How does a small protein hold on to a surface that is partly sheet and partly loop? Strands present backbone groups that need hydrogen-bond partners, while aromatic rings and prolines offer nonpolar surface with charged residues close by. Our target, a putative OB-fold protein from Paraburkholderia, poses all of these problems at once.

Here is the target: MSHVIPDSIERPVWAIPGSIVYASDGSPRVMAGVCRHCGQSVFPPPKVCPACWEETIDKIEVPSTGTVYTYSVVHSGRAGWKTPYVLAFVDFKERNVRVAGIVQCPEGWRPELDSIVRVGTGIVCNDANGEPVYAHCFLPE

And here is our starting minibinder, 78 residues long: GFDAPVFAFLLRDIMAEFFRENGFEVFYNPAMIDVDVKKREIQIVLPLIDEDGNEYYARIHYSDRKKELVIKLKKVKN

Modelled complex:
């Protein structure tokens, strides 16, 4: 179910606008933030640093792969969501940032702690008009 | 044990509903959610807007070791 930007990209709605950029090789990368004042890394990049409350967040691109810090298999999620699904917190150690997201994976696949996943994109829900909303996701390597 | 990822998202949803019931608009995104499995701690940041259009961040910190929930609300400048 992983999706790159569809052919008619003028209109795709993103859950977090600007959270994905594409590297020269075509791969999606997550955009995180780093505070110039205290060094805190965060995702998504906020206006104001949640640690020191300074407006000093610079956007940074993270690598395409990260390691699973922790995960859960969600059996009773939000109404309308297909369960079960795998929810993971993924570390991008080169940028000292942790990103949460759904792992798009075959049925029965589960990450092990420290397993490698790569950044992808996919539909996470539909908006009020029934149009797909895209976001980052994680893919098994 | 303490299922930090599931509880973090459950806590986010509970807190979002709490703020909505108290007159805030809570943006579906972006929200910062982080967990520390070893310390059994959760941190969530929710962007909020009040009835007058003022923007806030609610910083929500939960410690399962202490059974404590701390909420700090700070206004974001225009």
């Amino acid at each position: 179910m992983s999706h790159v930007i569809p052919d008619s990209i003028e209109r795709p709605v993103w859950a977090i606008p600007g959270s994905i950029v594409y590297a020269s090789d075509g791969s999606p990368r997550v955009m995180a933030g780093v505070c110039r004042h205290c060094g805190q890394s965060v995702f998504p990049p906020p206006k104001v640093c949640p640690a020191c409350w300074e407006e000093t967040i610079d956007k940074i691109e993270v690598p395409s792969t990260g390691t699973v810090y922790t995960y859960s298999v969600v059996h009773s999620g939000r109404a309308g969501w297909k369960t079960p699904y795998v929810l993971a917190f993924v570390d991008f150690k080169e940028r000292n940032v942790r990103v949460a997201g759904i792992v798009q994976c075959p049925e029965g696949w589960r990450p092990e702690l420290d397993s490698i996943v790569r950044v992808g994109t996919g539909i996470v829900c539909n908006d009020a008009n029934g149009e797909p909303v895209y976001a980052h996701c994680f893919l098994p390597e | 044990g303490f299922d930090a990822p599931v509880f973090a998202f459950l806590l986010r949803d509970i807190m979002a509903e709490f703020f909505r019931e108290n007159g805030f608009e809570v943006f579906y995104n972006p929200a910062m959610i982080d967990v520390d499995v070893k310390k059994r701690e959760i941190q969530i940041v929710l962007p909020l807007i009040d009835e007058d259009g003022n923007e806030y961040y609610a910083r929500i910190h939960y410690s399962d070791r202490k059974k404590e929930l701390v909420i700090k609300l700070k206004k974001v400048k225009n």

Every structure and binding effect here is a model's prediction, and none is an experimental finding. Each trial applies a pair of swaps to the best design so far, the incumbent.

## Trial 1: A loop aspartate and a strand methionine

We begin with D3Y+M32L. The binder's D3 hydrogen-bonds to target S72, and M32, in the first strand, rests against target V42 and P50.

The pair ranks worse. L32 keeps both neighbors, but Y3 only grazes S72, and binder P30 and I33 lose their contacts. The missing hydrogen bond may matter, though we cannot separate the two swaps.

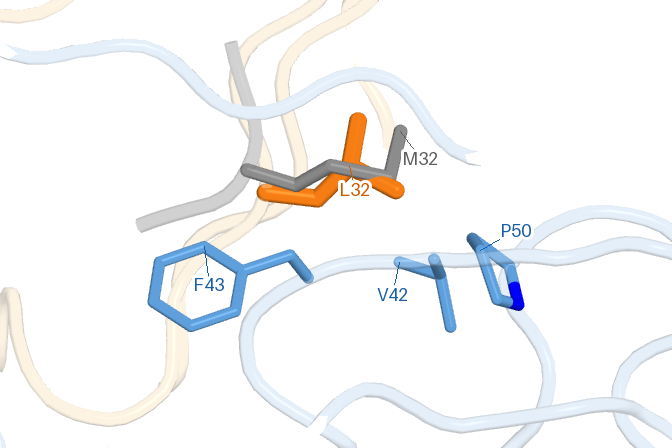
M32L beside target V42, F43 and P50, with the old side chain gray, the new one orange and target residues blue. Only one of the repeated predictions is pictured each time, with dashes for its possible hydrogen bonds; a bond that most other predictions lack is treated as absent in the text.

## Trial 2: Along the first helix

Next comes P5L+D13W. Binder P5 nestles against target T70, Y71, S72 and F89, while D13 lies at the fringe of target R78.

The calculation strongly disfavors this variant and finds no reliable placement for it. Perhaps leucine cannot fit where the compact proline ring does, but the bulky tryptophan could also be responsible.

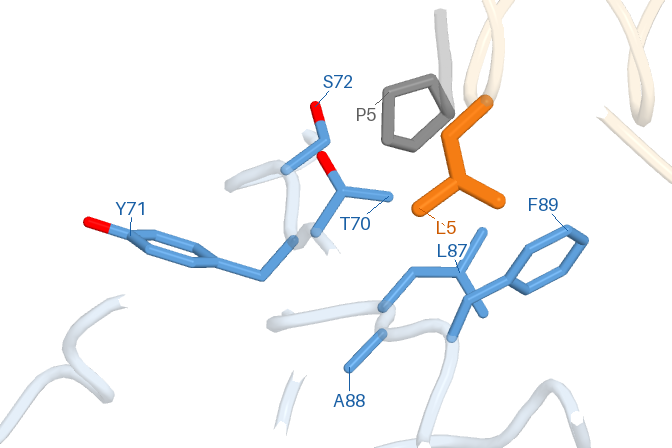
P5L with target T70, Y71, S72, L87 and F89.

## Trial 3: The loop before the first strand

In F27D+P30G, we replace a phenylalanine with no consistent target partner and a proline that leans on target P44.

Predicted affinity rises, and this becomes the incumbent. D27 has no consistent partner either, and G30 hardly reaches P44. Elsewhere, binder P5 gains target L87 and M32 gains target P46. A more flexible loop may let these residues settle, but the new side chains themselves offer no explanation.

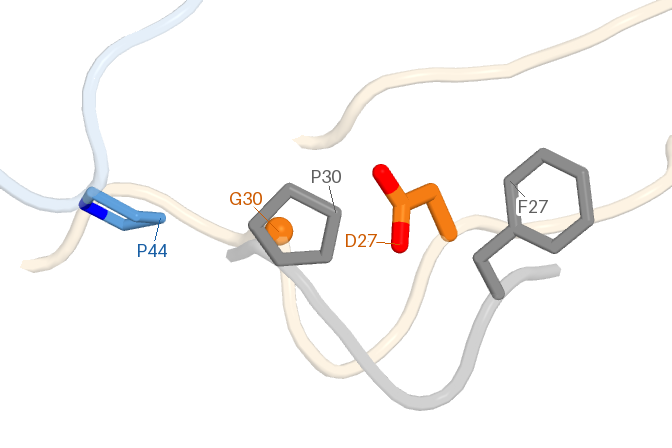
P30G and F27D, shown with target P44.

## Trial 4: The middle of the first strand

Now consider D34W+V35H. Binder D34 forms a salt bridge with target R98. V35 sits against target Y69 and F89, and its backbone hydrogen-bonds to R98.

This is predicted to weaken binding sharply. W34 finds target Q40, V42, P50 and the backbone of S41, but the salt bridge is gone. H35 keeps valine's partners, while binder F9 loses target F89. The added surface apparently cannot repay a lost charge pair, a polar ring in a nonpolar spot, or both.

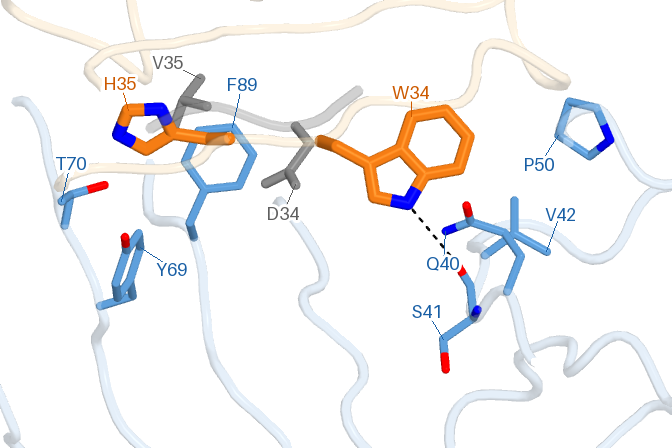
V35H and D34W among target Q40, S41, V42, P50, Y69 and F89.

## Trial 5: A strand valine and the C-terminus

V35F+N78R revisits the valine against target Y69 and F89, and changes the binder's last residue, which just brushes target E55.

By the score, the result is far inferior. F35 keeps F89 and the backbone bond but trades Y69 for T70, and the new arginine remains marginal. Since phenylalanine is nonpolar, the difficulty at position 35 may be one of size and shape.

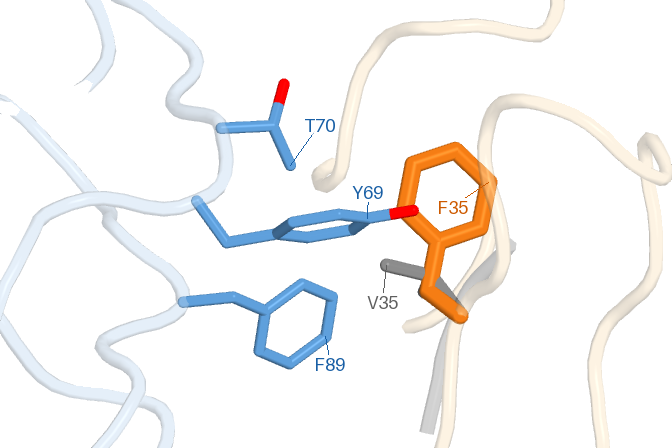
V35F with target Y69, T70 and F89.

## Trial 6: The last strand and beyond

With K74V+V76W, we alter a binder lysine lying against target W53 and a loop valine touching target V48.

The variant ranks much worse, with no dependable model of the complex. Lysine's long hydrocarbon stem can cover an indole ring that valine may not reach, and tryptophan may crowd V48. Both remain guesses.

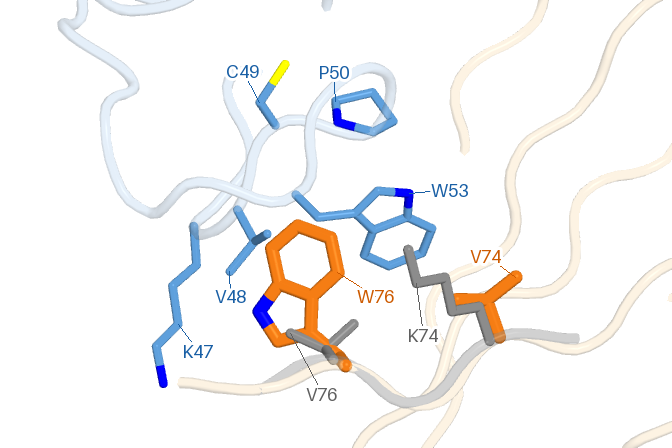
V76W and K74V laid onto the earlier design's pose, near target K47, V48, P50 and W53.

## Trial 7: An alanine and a valine

A31K+V35L changes a loop alanine that skims target F43 and P44, along with the valine against target Y69 and F89.

Predicted affinity falls steeply, and the binder's position becomes uncertain. Three larger residues at position 35 have now fared badly, always alongside another swap. That suggests a preference for small, beta-branched valine, which also suits a strand, although K31 could contribute here.

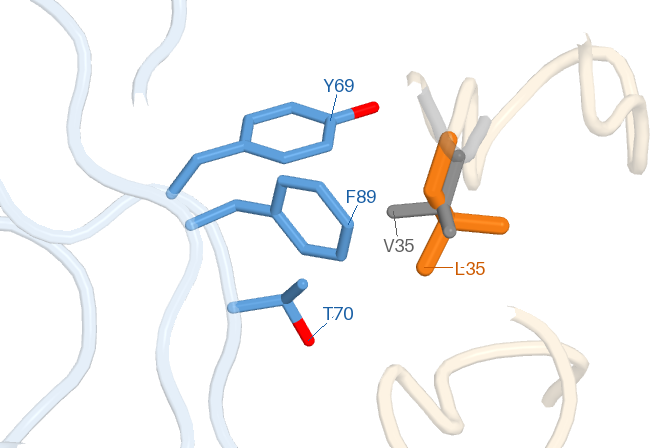
V35L beside target Y69, T70 and F89.

## Trial 8: One carbon shorter, twice

I33V+E55D trims two binder side chains. I33 contacts target F89, and E55, in the third strand, is at the edge of target K47's reach.

The calculation disfavors the pair. Both new residues keep similar contacts, and binder Y57 gains a bond to the K47 backbone. However, P5 loses target L87, and M32 loses target P46 and P50, so the trimming may loosen the fit nearby.

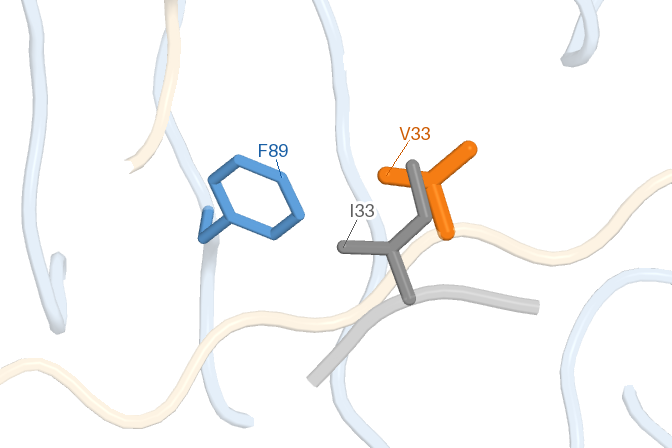
I33V next to target F89.

## Trial 9: A helix alanine and a strand tyrosine

We turn to A8V+Y57R. Binder A8 scarcely meets target F89. Y57 lies across target V48, P50 and W53 and hydrogen-bonds to the V48 backbone.

This design is far inferior by the score, and no convincing pose emerges. A flexible, charged arginine is plausibly a poor substitute for tyrosine's ring and hydroxyl, though valine, a weaker helix former than alanine, may share the blame.

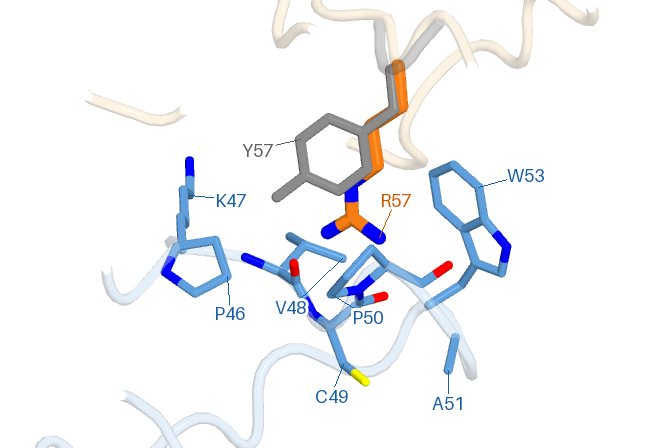
Y57R laid onto the earlier design's pose, with target P46, V48, P50 and W53.

## Trial 10: A helix arginine and the second strand

Take R12A+V45F. Binder R12 sits close to target R78, two positive charges together. V45, in the second strand, touches only target P50.

The swaps are predicted to strengthen binding, and we carry both forward. A12 makes no lasting contact, while F45 spreads over target P46, V48, C49, P50 and W53. Binder E55 now forms a salt bridge with target K47, and M32 exchanges target P46 and P50 for F43. Relieving repulsion and filling a nonpolar patch probably both help, in unknown proportions.

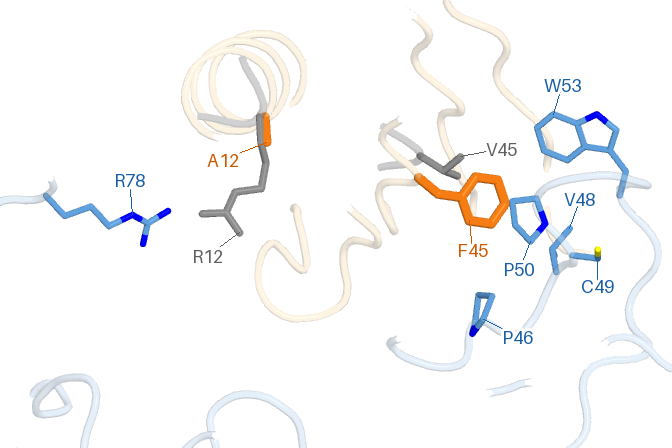
V45F and R12A with target P46, V48, C49, P50, W53 and R78.

## Trial 11: An aspartate and a tail lysine

In D36M+K77N, binder D36 makes only glancing contact with target Y69, and K77 hydrogen-bonds to target E55 through its backbone.

The ranking is essentially unchanged, so the incumbent stays. M36 is equally peripheral, and N77 keeps the bond. That makes sense, since a backbone interaction need not depend on the side chain.

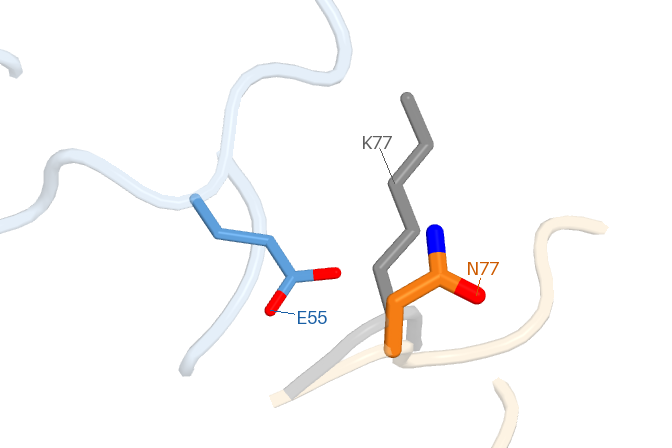
K77N beside target E55.

## Trial 12: Two neighbors in a loop

Y28W+N29D comes next. Binder Y28 both lies against target R78 and hydrogen-bonds to it, and N29 touches target A15.

The calculation disfavors this heavily. W28 leaves R78 for target I9 and V13, and D29 gives up A15 for faint contacts nearby. Tyrosine's ring and hydroxyl together suit arginine, so losing that pairing is a plausible cause, as is the new charge at 29.

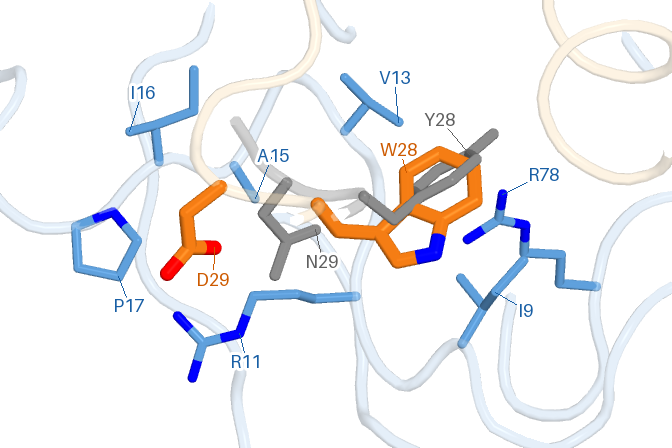
N29D and Y28W, with the old binder laid onto the new pose, among target I9, R11, V13, A15 and R78.

## Trial 13: The first and second strands

D34P+F45Y alters the binder's salt-bridge partner for target R98 and the ring covering the target patch from P46 to W53.

Predicted affinity drops a long way. P34 has no stable partner, and Y45 retains only P50. Proline removes both the charge and a backbone NH from the strand, while tyrosine's hydroxyl may be unwelcome in that nonpolar patch. Either could be enough.

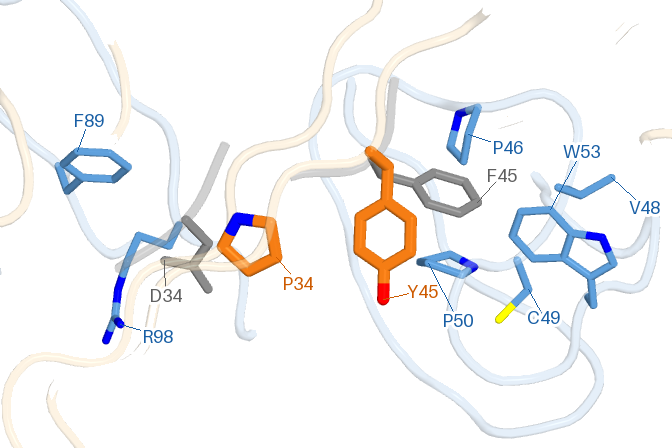
F45Y and D34P with target P46, V48, P50, W53 and R98.

## Trial 14: The third strand

Now we try Y57W+R59F. Binder Y57 contacts target P46 and V48 and bonds to the K47 backbone. R59 bonds to the target P50 backbone and rests on W53.

The variant ranks worse. W57 keeps P46 and V48, and F59 covers P50 and W53, but both hydrogen bonds disappear. This target loop appears to reward polar tips as well as nonpolar cover.

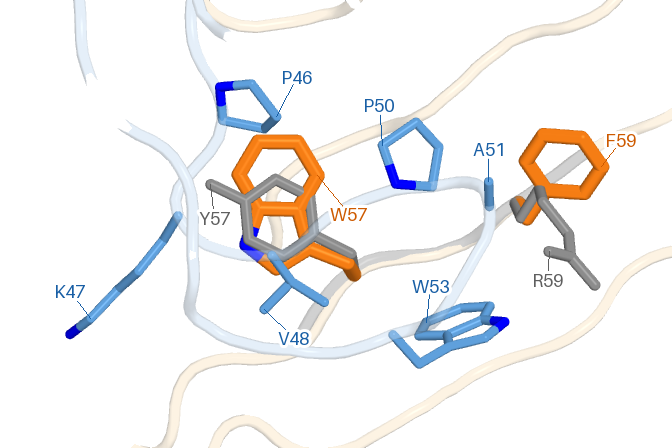
Y57W and R59F against target P46, K47, V48, P50 and W53.

## Trial 15: A glutamate and a tyrosine

E55K+Y57M reverses the binder charge paired with target K47 and replaces the tyrosine on target P46, K47 and V48.

Binding is predicted to weaken greatly. The binder shifts, K55 has no regular partner, and M57 reaches only target W53. Repulsion from K47 is a likely factor, and methionine, like the other replacements at 57, lacks tyrosine's hydroxyl.

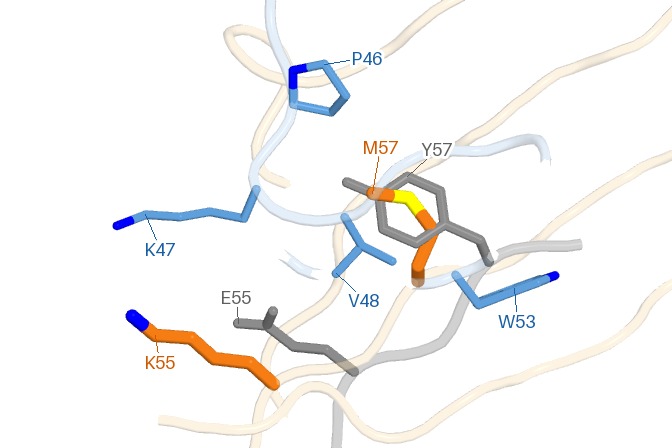
Y57M and E55K near target P46, K47, V48 and W53.

## Trial 16: A helix aspartate and a strand methionine

Consider D13P+M32K. In the incumbent, binder D13 forms a salt bridge with target R78, and M32 lies against target V42 and F43.

The pair is strongly disfavored by the calculation, which cannot place the binder with confidence. Proline may disrupt the helix as well as removing the charge, and lysine would bring a charge to a nonpolar surface.

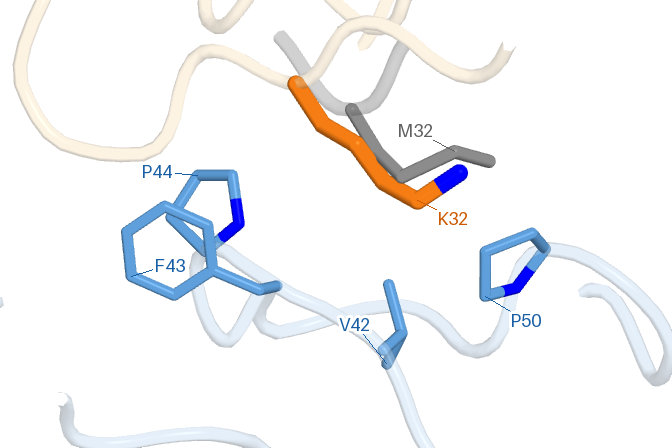
M32K with target V42, F43, P44 and P50.

## What this target wants

The best design is the incumbent from trial 10, carrying R12A+F27D+P30G+V45F. It ranks far better than the start, and its interface is predicted with confidence.

Its sequence is: GFDAPVFAFLLADIMAEFFRENGFEVDYNGAMIDVDVKKREIQIFLPLIDEDGNEYYARIHYSDRKKELVIKLKKVKN

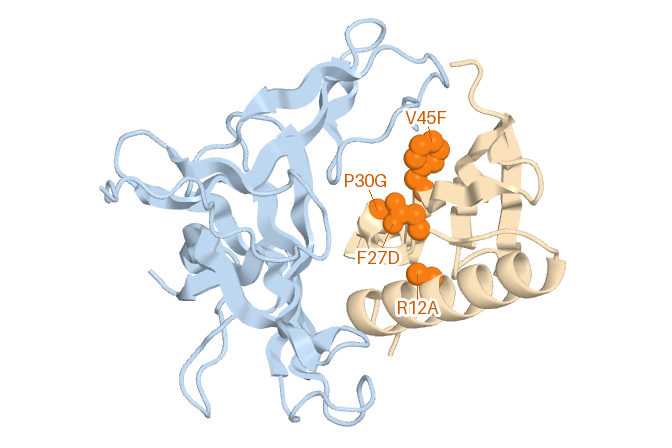
The final complex, with the target pale blue, the binder pale orange and side chains that differ from the start as orange spheres.

Because the swaps come in pairs, our preferences for single positions are inferences. On the target's sheet, around Y69, F89 and L87, the predictions favor closely fitted nonpolar binder residues: P5, F9, I33 and a small valine at 35. Backbone bonds from binder V35 and V37 secure this region, and D3 adds a hydrogen bond to target S72.

Against target V42 and F43, they favor methionine at binder position 32. On the target loop from P46 to W53, they favor phenylalanine at 45, flanked by Y57 and R59, which bond to the target backbone, with K74 and V76 alongside.

Around these patches, they favor complementary charge: binder D34 for target R98, binder E55 for target K47, and binder D13 with Y28 for target R78. Binder positions 36 and 77 look tolerant. The things to avoid are positive charge facing those basic residues, extra bulk at 35, proline at 13 or 34, and larger rings that cost a hydrogen bond or salt bridge.